Biochemist: The target is a bacterial DUF4911 domain-containing protein: METTKKYFHVDHRDISYIKFIIEAYEGLAVMTTVDRGRGVVEMNIAPGCENEVDLILQDLKKDLLIEPVNQF

The starting binder is a nanobody: QVQLVETGGGLVQAGGSLRLSCAASGNSSDINDYGWFRQAPGKQRELVAAIFEDGSTRYADSVKGRFTISRDNTKGSVYLQMNSLKPEDTAVYYCAAQEIDENDKSTIYWGRGTQVTVSS

Here is the predicted structure of the unmutated complex.
Amino acid sequence: METTKKYFHVDHRDISYIKFIIEAYEGLAVMTTVDRGRGVVEMNIAPGCENEVDLILQDLKKDLLIEPVNQF
Amino acid sequence: QVQLVETGGGLVQAGGSLRLSCAASGNSSDINDYGWFRQAPGKQRELVAAIFEDGSTRYADSVKGRFTISRDNTKGSVYLQMNSLKPEDTAVYYCAAQEIDENDKSTIYWGRGTQVTVSS
């Protein structure tokens, strides 16, 4: 089973917070910083966990900039 | 390695206050961020408050204005001041610490939890 990779643009000041929240749900996803200054992050989502991660991200988007990125 | 021990939980009447403490031992100077999470019976664990290396904070909507997170980096301690407590705040409260290494790898340490019970 392969992980799903997604990329997002976030406020660079929020990277630690988003990483903390995502990884606190053990086994769902790992977030890696691609470009800290531009706020580009990679989300590696475990197989079958895409919906759970999306629910977490939708809740975070209420207060944070989190936008999908196709190019970085 | 980092070990986290929570103290300060207990039974309190609605409207009351409690202050939770979390002592980090071991290589706690490498900790970037701290948080308090809680888990009520039959519910998923949820973030209550987080405090980051730069001193900025985040709170769950349900506790904003009532709870205050703070940290003392020299002691390796983090605190949660809980005011105007409600029965809905009843849960086991867990201290969490995030260490991010030079390779951007995150390690999250968890305490064993402390029970907070708010009676009506």
């Amino acid at each position: 089973m392969e992980t799903t990779k997604k990329y997002f643009h976030v406020d660079h000041r929020d990277i630690s917070y988003i990483k903390f929240i995502i990884e606190a749900y053990e086994g769902l996803a790992v977030m890696t910083t691609v470009d800290r200054g531009r706020g580009v992050v990679e989300m590696n989502i475990a197989p079958g966990c895409e919906n759970e991660v999306d629910l977490i991200l939708q809740d975070l988007k209420k207060d944070l900039l989190i936008e999908p990125v196709n190019q970085f | 390695q980092v070990q986290l021990v929570e103290t300060g939980g207990g039974l309190v009447q609605a409207g009351g206050s409690l202050r939770l403490s979390c002592a980090a031992s071991g290589n706690s100077s490498d900790i970037n961020d701290y948080g308090w999470f809680r888990q009520a019976p039959g519910k998923q664990r949820e973030l209550v408050a987080a405090i980051f290396e730069d001193g900025s904070t985040r709170y769950a909507d349900s506790v904003k204005g009532r709870f205050t997170i703070s940290r003392d980096n020299t002691k390796g301690s983090v605190y949660l001041q809980m005011n105007s407590l409600k029965p809905e705040d009843t849960a086991v409260y867990y201290c969490a610490a995030q260490e991010i290494d030079e390779n951007d790898k995150s390690t999250i340490y968890w305490g064993r939890g402390t029970q907070v019970t708010v009676s009506s």

Numbering each chain sequentially, how does it sit?

Structural biologist: It lies against the target helix bearing Y17, F20 and A24. The binder's framework residues F37, L47 and W110 cover hydrophobic side chains there, CDR2 meets target D14, S16 and Y17, and CDR3 reaches across target K19, F20 and E23 to T33 and R36. All structures and outcomes here are model predictions, untested by experiment.

Biochemist: What do G35P and A96G do to the binder?

Structural biologist: The calculation strongly disfavors them. Originally, G35 in CDR1 grazes target F20, and A96 in CDR3 rests against that ring. The variant has no reliable pose. Proline restricts a backbone and glycine loosens it, so either could be responsible.

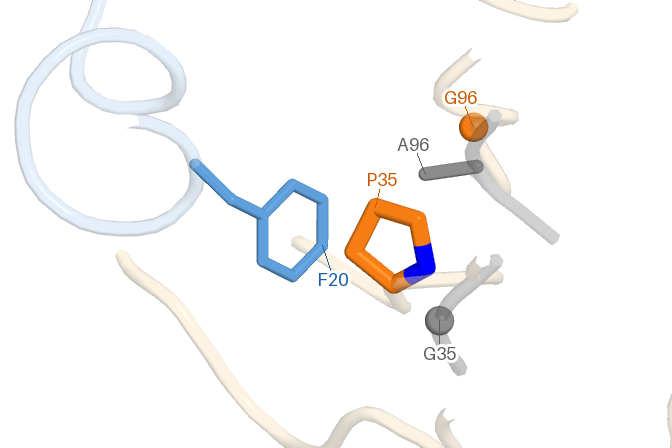
G35P and A96G near target F20, with old side chains gray, new ones orange and target residues blue. These views use one predicted model apiece and draw its polar contacts as dashes; some don't hold up in repeat predictions, and the text doesn't count them.

Biochemist: And R58Y, in CDR2?

Structural biologist: It scores below the starting design. Arginine forms a salt bridge with target D14 and leans on target Y17. Tyrosine instead hydrogen-bonds to target D59, while binder A96 loses target F20. The new bond apparently fails to repay those losses.

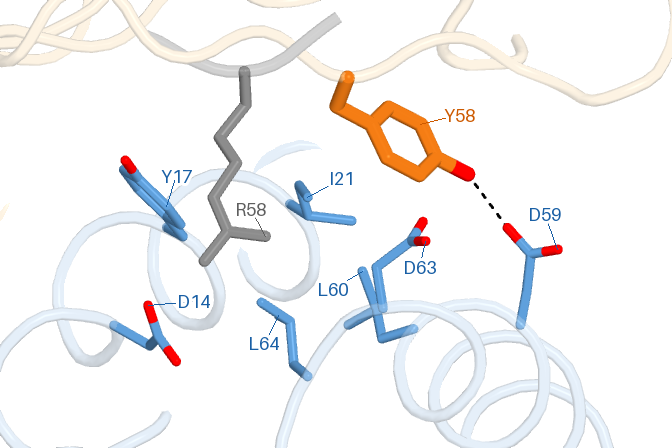
R58Y with target D14, Y17 and D59.

Biochemist: What if D33N accompanies R58Y?

Structural biologist: That variant is also less likely to bind than the start, by the model. In CDR1, D33 only brushes target S16 and F20, whereas the neutral asparagine settles against F20. But Y58 again trades arginine's partners for target D59, and binder L47 loses target Y17.

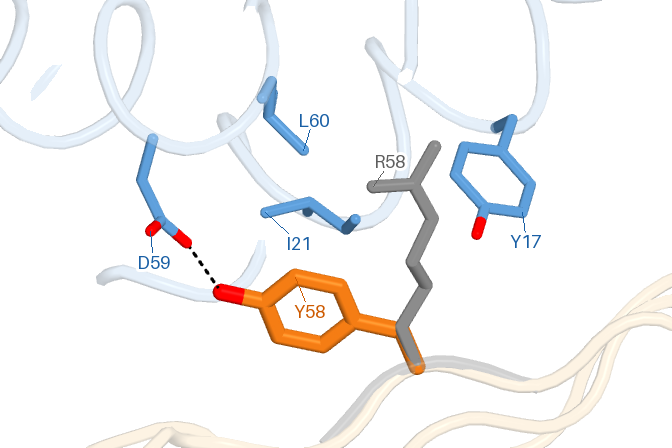
R58Y near target Y17 and D59, with the old binder laid onto the new pose.

Biochemist: How about F52S with A97M?

Structural biologist: It scores about level with the start, which remains the running best. Serine gives up F52's packing against target S16 and Y17, while M97 in CDR3 just reaches target F20. Binder D33 and Q98 pick up target S16, and Q44 meets target Y25, but D104 loses its polar links to target T33 and R36. Gains and losses may cancel.

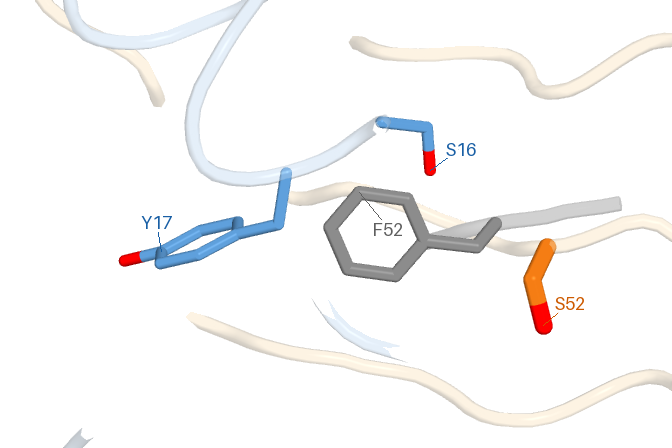
F52S beside target S16 and Y17.

Biochemist: What about D33E, Y34D and S106T?

Structural biologist: They are expected to reduce affinity. Beforehand, binder D33 and Y34 skim target F20, and S106 lies against target K19. No dependable pose emerges afterward. Extra negative charge near an aromatic patch might be costly, but the swaps aren't separated.

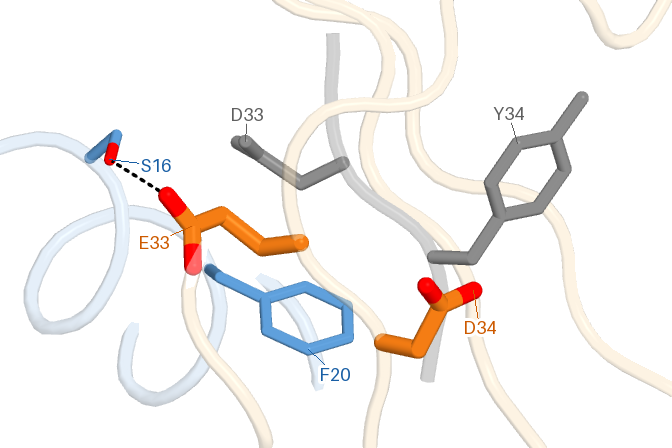
D33E and Y34D with target S16 and F20.

Biochemist: And G35Y alone?

Structural biologist: It is predicted to diminish binding sharply. Glycine's light touch on target F20 gives way to a binder the model cannot place with confidence. I infer that there is little room for a side chain here, or that the backbone needs glycine.

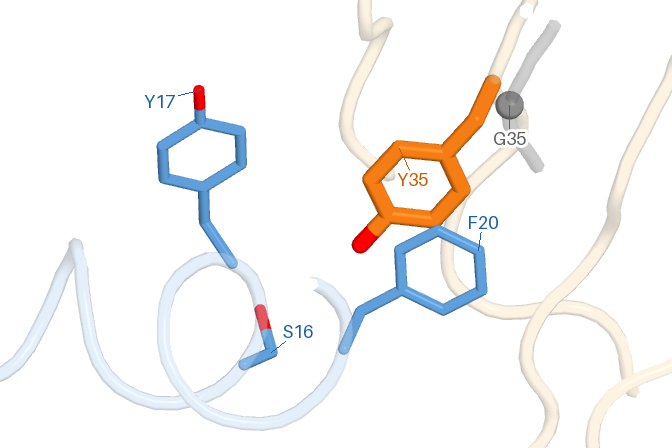
G35Y with target S16, Y17 and F20.

Biochemist: What happens with Y34M, N103L and I108F?

Structural biologist: The calculation favors this variant, making it the running best. In CDR3, F108 keeps isoleucine's contacts with target F20 and E23 and adds A24. Binder residue 34 still only grazes target F20, and 103 has no lasting contact either way.

Elsewhere, binder A50 and F52 gain target F20, and I100 gains target K19, although A96's packing, Q98's hydrogen bond and D104's salt bridge disappear. The broader ring may cover the helix better, but the three swaps share the credit.

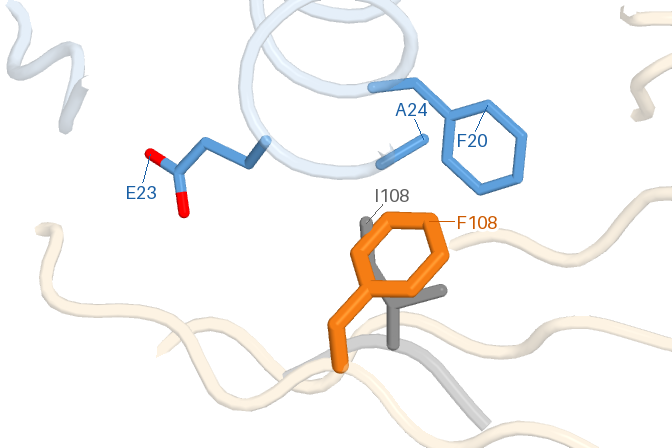
I108F with target F20, E23 and A24.

Biochemist: What does T107V do on that background?

Structural biologist: It is expected to enhance affinity and is carried forward. Neither side chain holds a target contact, though binder Q98 gains a hydrogen bond to target E23. Replacing a hydroxyl with a methyl may adjust CDR3 indirectly.

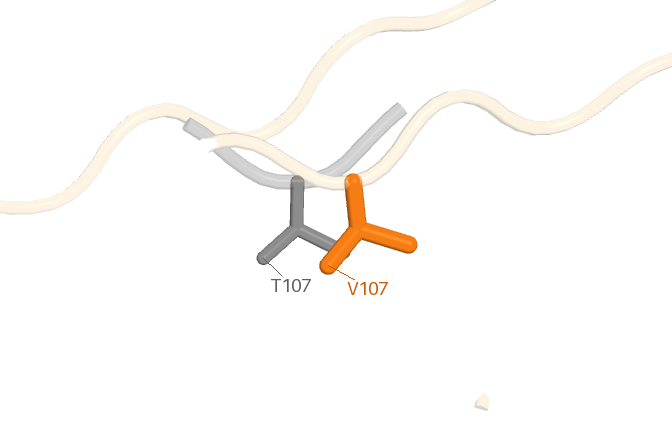
T107V, with no target residue close enough to draw.

Biochemist: And F52R?

Structural biologist: That scores below the running best. Phenylalanine covers target S16, Y17 and F20; arginine keeps Y17 and forms a salt bridge with target D14. The pose shifts, binder R58 switches from target D14 to D59, and binder L47 and A50 lose target Y17 and F20, respectively. The new charge pairs seem a poor exchange for hydrophobic packing.

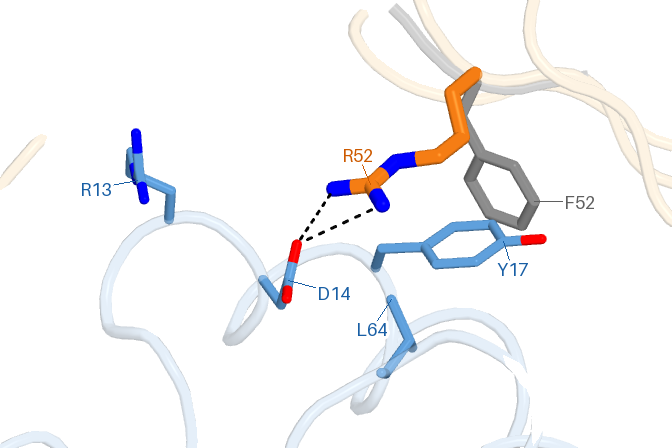
F52R near target D14 and Y17, with the old binder laid onto the new pose.

Biochemist: How do D33Y, I100L and F108Y fare?

Structural biologist: By the model, that variant is far less likely to bind. In the running best, D33 meets target F20, I100 meets target K19, and F108 spans target F20, E23 and A24. With all three altered, the pose is too uncertain to assign blame.

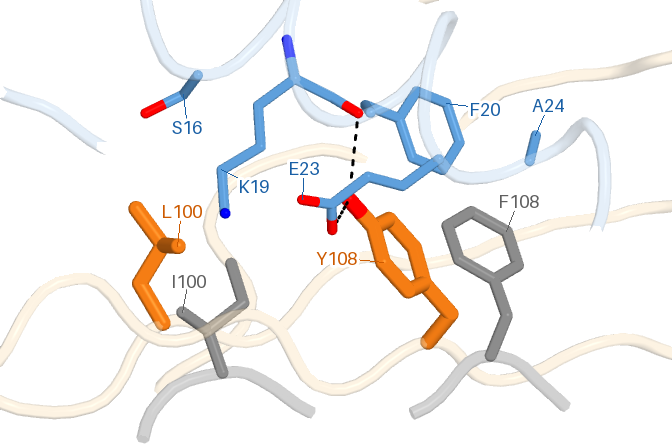
F108Y and I100L with target K19, F20, E23 and A24.

Biochemist: What about D30A with F52M?

Structural biologist: The pair is predicted to boost binding, and both swaps stay. Position 30 in CDR1 has no stable target contact before or after. M52 retains target S16 and Y17, though not F20 in this pose, and binder A50 gains target Y17. Flexible, nonpolar methionine may fit more comfortably, but removing D30's charge could matter too.

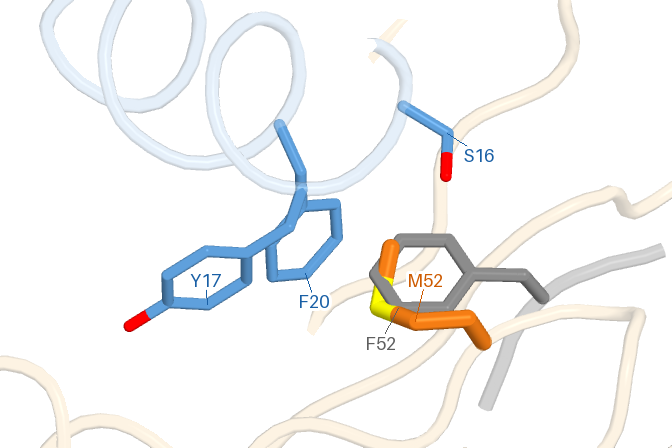
F52M with target S16, Y17 and F20.

Biochemist: And F108L?

Structural biologist: It scores far below the running best. Leucine touches the same target residues, F20, E23 and A24, but its neighbors rearrange. Binder Q98 moves its hydrogen bond from target E23 to the S16 backbone, I100 loses target K19, and D104 loses target T32. New packing by binder F37 and A96 doesn't compensate. Perhaps the flat ring supports the surrounding loop better than a branched chain.

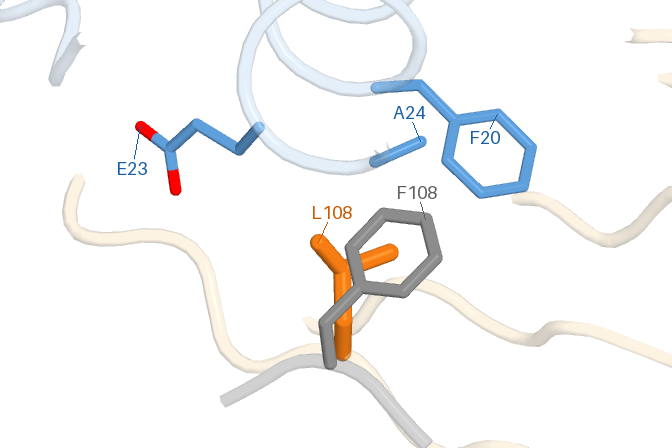
F108L with target F20, E23 and A24.

Biochemist: What does A50M do in CDR2?

Structural biologist: It is expected to reduce affinity greatly. Like alanine, methionine contacts target Y17 and F20, but binder M52 loses Y17, and Q98 loses its bond to target E23. This comes despite gains such as binder D104's salt bridge to target R36. I suspect the longer side chain crowds the interface center.

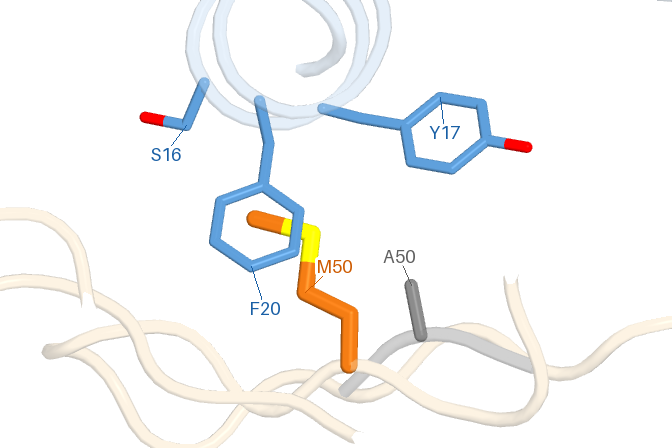
A50M with target S16, Y17 and F20.

Biochemist: And G35I together with F108W?

Structural biologist: They are heavily disfavored by the calculation. Both original residues border target F20, and the variant has no trustworthy pose. Added bulk around that ring could be the trouble, from either position.

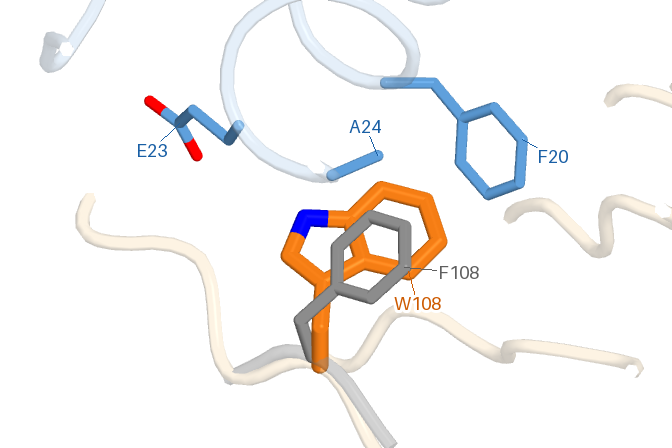
F108W near target F20, E23 and A24, with the variant laid onto the earlier design's pose.

Biochemist: How does R58Y fare on the current background?

Structural biologist: Here it is more likely to bind, by the model, and becomes the running best. Tyrosine replaces the salt bridge to target D14 with a hydrogen bond and stays against target Y17. In the earlier variants it went to target D59 instead. The intervening swaps may position it to use both hydroxyl and ring on arginine's old partners.

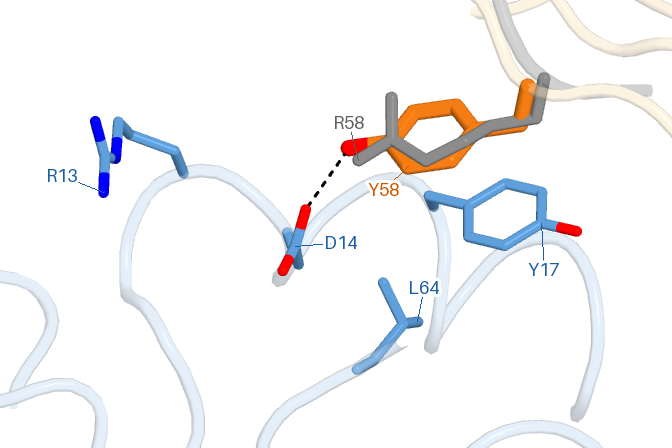
R58Y with target R13, D14, Y17 and L64.

Biochemist: What about D33E and G35S?

Structural biologist: They are predicted to diminish binding severely. Binder D33 had rested on target F20, with G35 just touching it; now no convincing pose is found. Even serine may be too much at 35, although D33E clouds that inference.

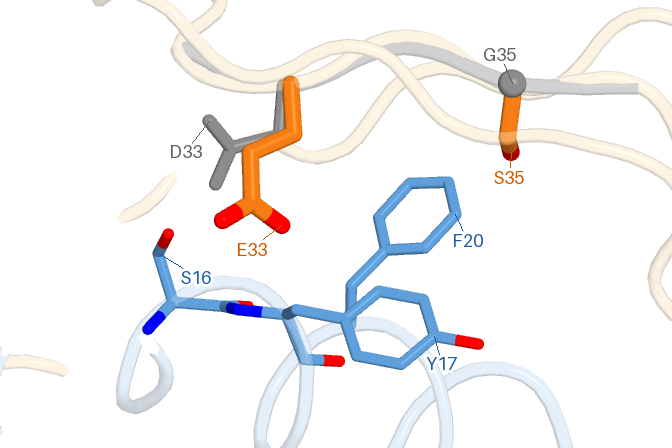
D33E and G35S near target S16, Y17 and F20, with the variant laid onto the earlier design's pose.

Biochemist: And G35M by itself?

Structural biologist: That scores far below the running best. Glycine's faint contact with target F20 again gives way to an uncertain placement. A flexible chain fares as poorly as tyrosine's ring, consistent with a need for space or for glycine's backbone freedom.

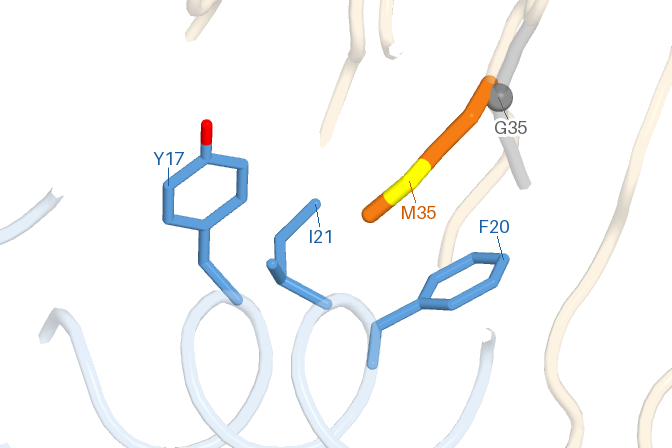
G35M with target Y17, F20 and I21.

Biochemist: What do S106P and F108T do?

Structural biologist: The calculation disfavors them by a wide margin. By now, binder S106 hydrogen-bonds to target E23, which F108 also contacts. Proline removes the hydroxyl and constrains the loop, while threonine offers much less nonpolar surface. Either could matter, but there is no reliable pose to inspect.

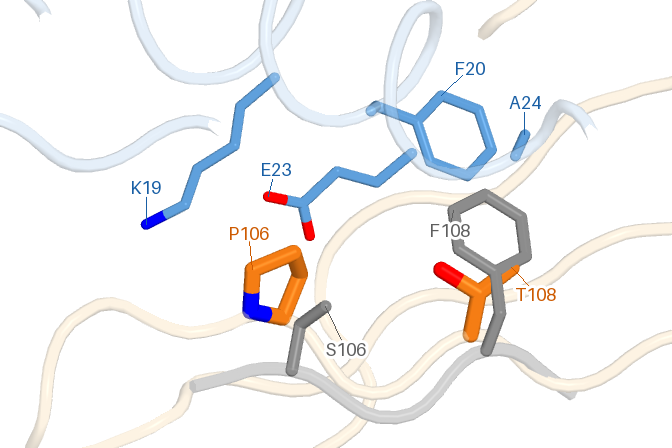
F108T and S106P with target K19, F20, E23 and A24.

Biochemist: And Y58R with E99T?

Structural biologist: This pair is expected to reduce affinity substantially. Arginine restores the salt bridge with target D14 and keeps target Y17, while position 99 in CDR3 has no persistent contact in either form. Binder D104, however, loses backbone hydrogen bonds with target K19 and T33 and its packing against T32. CDR3 may be loosened, though neither swap is isolated.

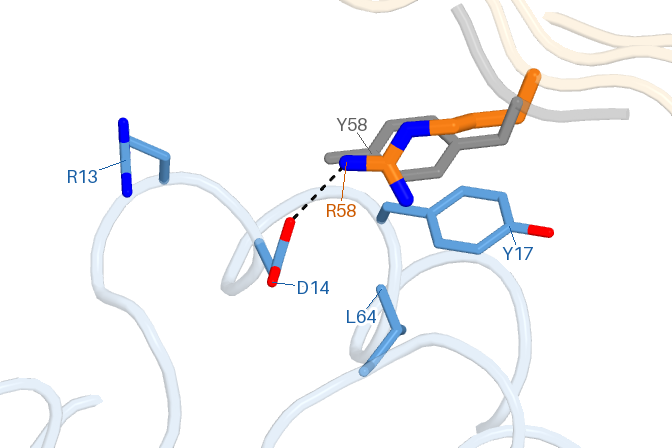
Y58R with target R13, D14, Y17 and L64.

Biochemist: Which design comes out best overall?

Structural biologist: The one carrying D30A, Y34M, F52M, R58Y, N103L, T107V and I108F. It scores far above the start, and its interface is confidently predicted.

Its sequence is: QVQLVETGGGLVQAGGSLRLSCAASGNSSAINDMGWFRQAPGKQRELVAAIMEDGSTYYADSVKGRFTISRDNTKGSVYLQMNSLKPEDTAVYYCAAQEIDELDKSVFYWGRGTQVTVSS

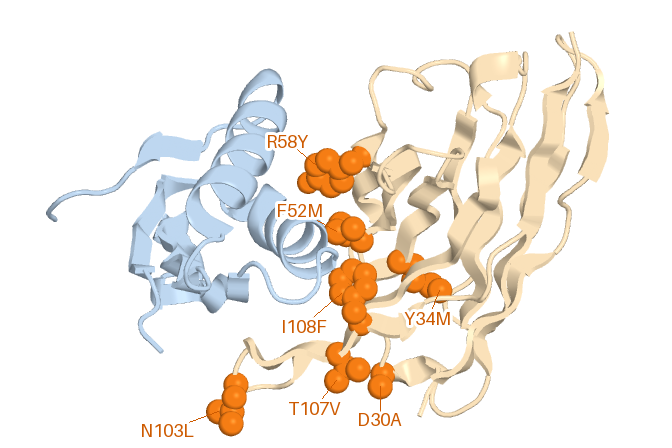
The whole final complex, with the target pale blue, the binder pale orange and side chains that differ from the start as orange spheres.

Biochemist: So what does this target want from a binder?

Structural biologist: The predictions favor a close-fitting hydrophobic cover over target Y17, F20, I21 and A24. The binder supplies it through framework F37, L47 and W110, a small alanine at 50, and phenylalanine at 108, where leucine is no substitute. Methionine suits 52, though it arrives alongside D30A.

Around that core, they favor hydrogen bonds: binder Y58 to target D14, Q98 and S106 to target E23, and D104 to target K19 and T33. Tyrosine at 58 is preferred only in the background where it reaches target D14 and Y17, so a rejected swap can deserve another look. Valine at binder 107 also helps without any steady contact.

The predictions argue against enlarging binder A50, putting arginine at 52 or giving up F108. Above all, they favor keeping G35: it hardly touches the target, yet every variant that replaces it scores far lower.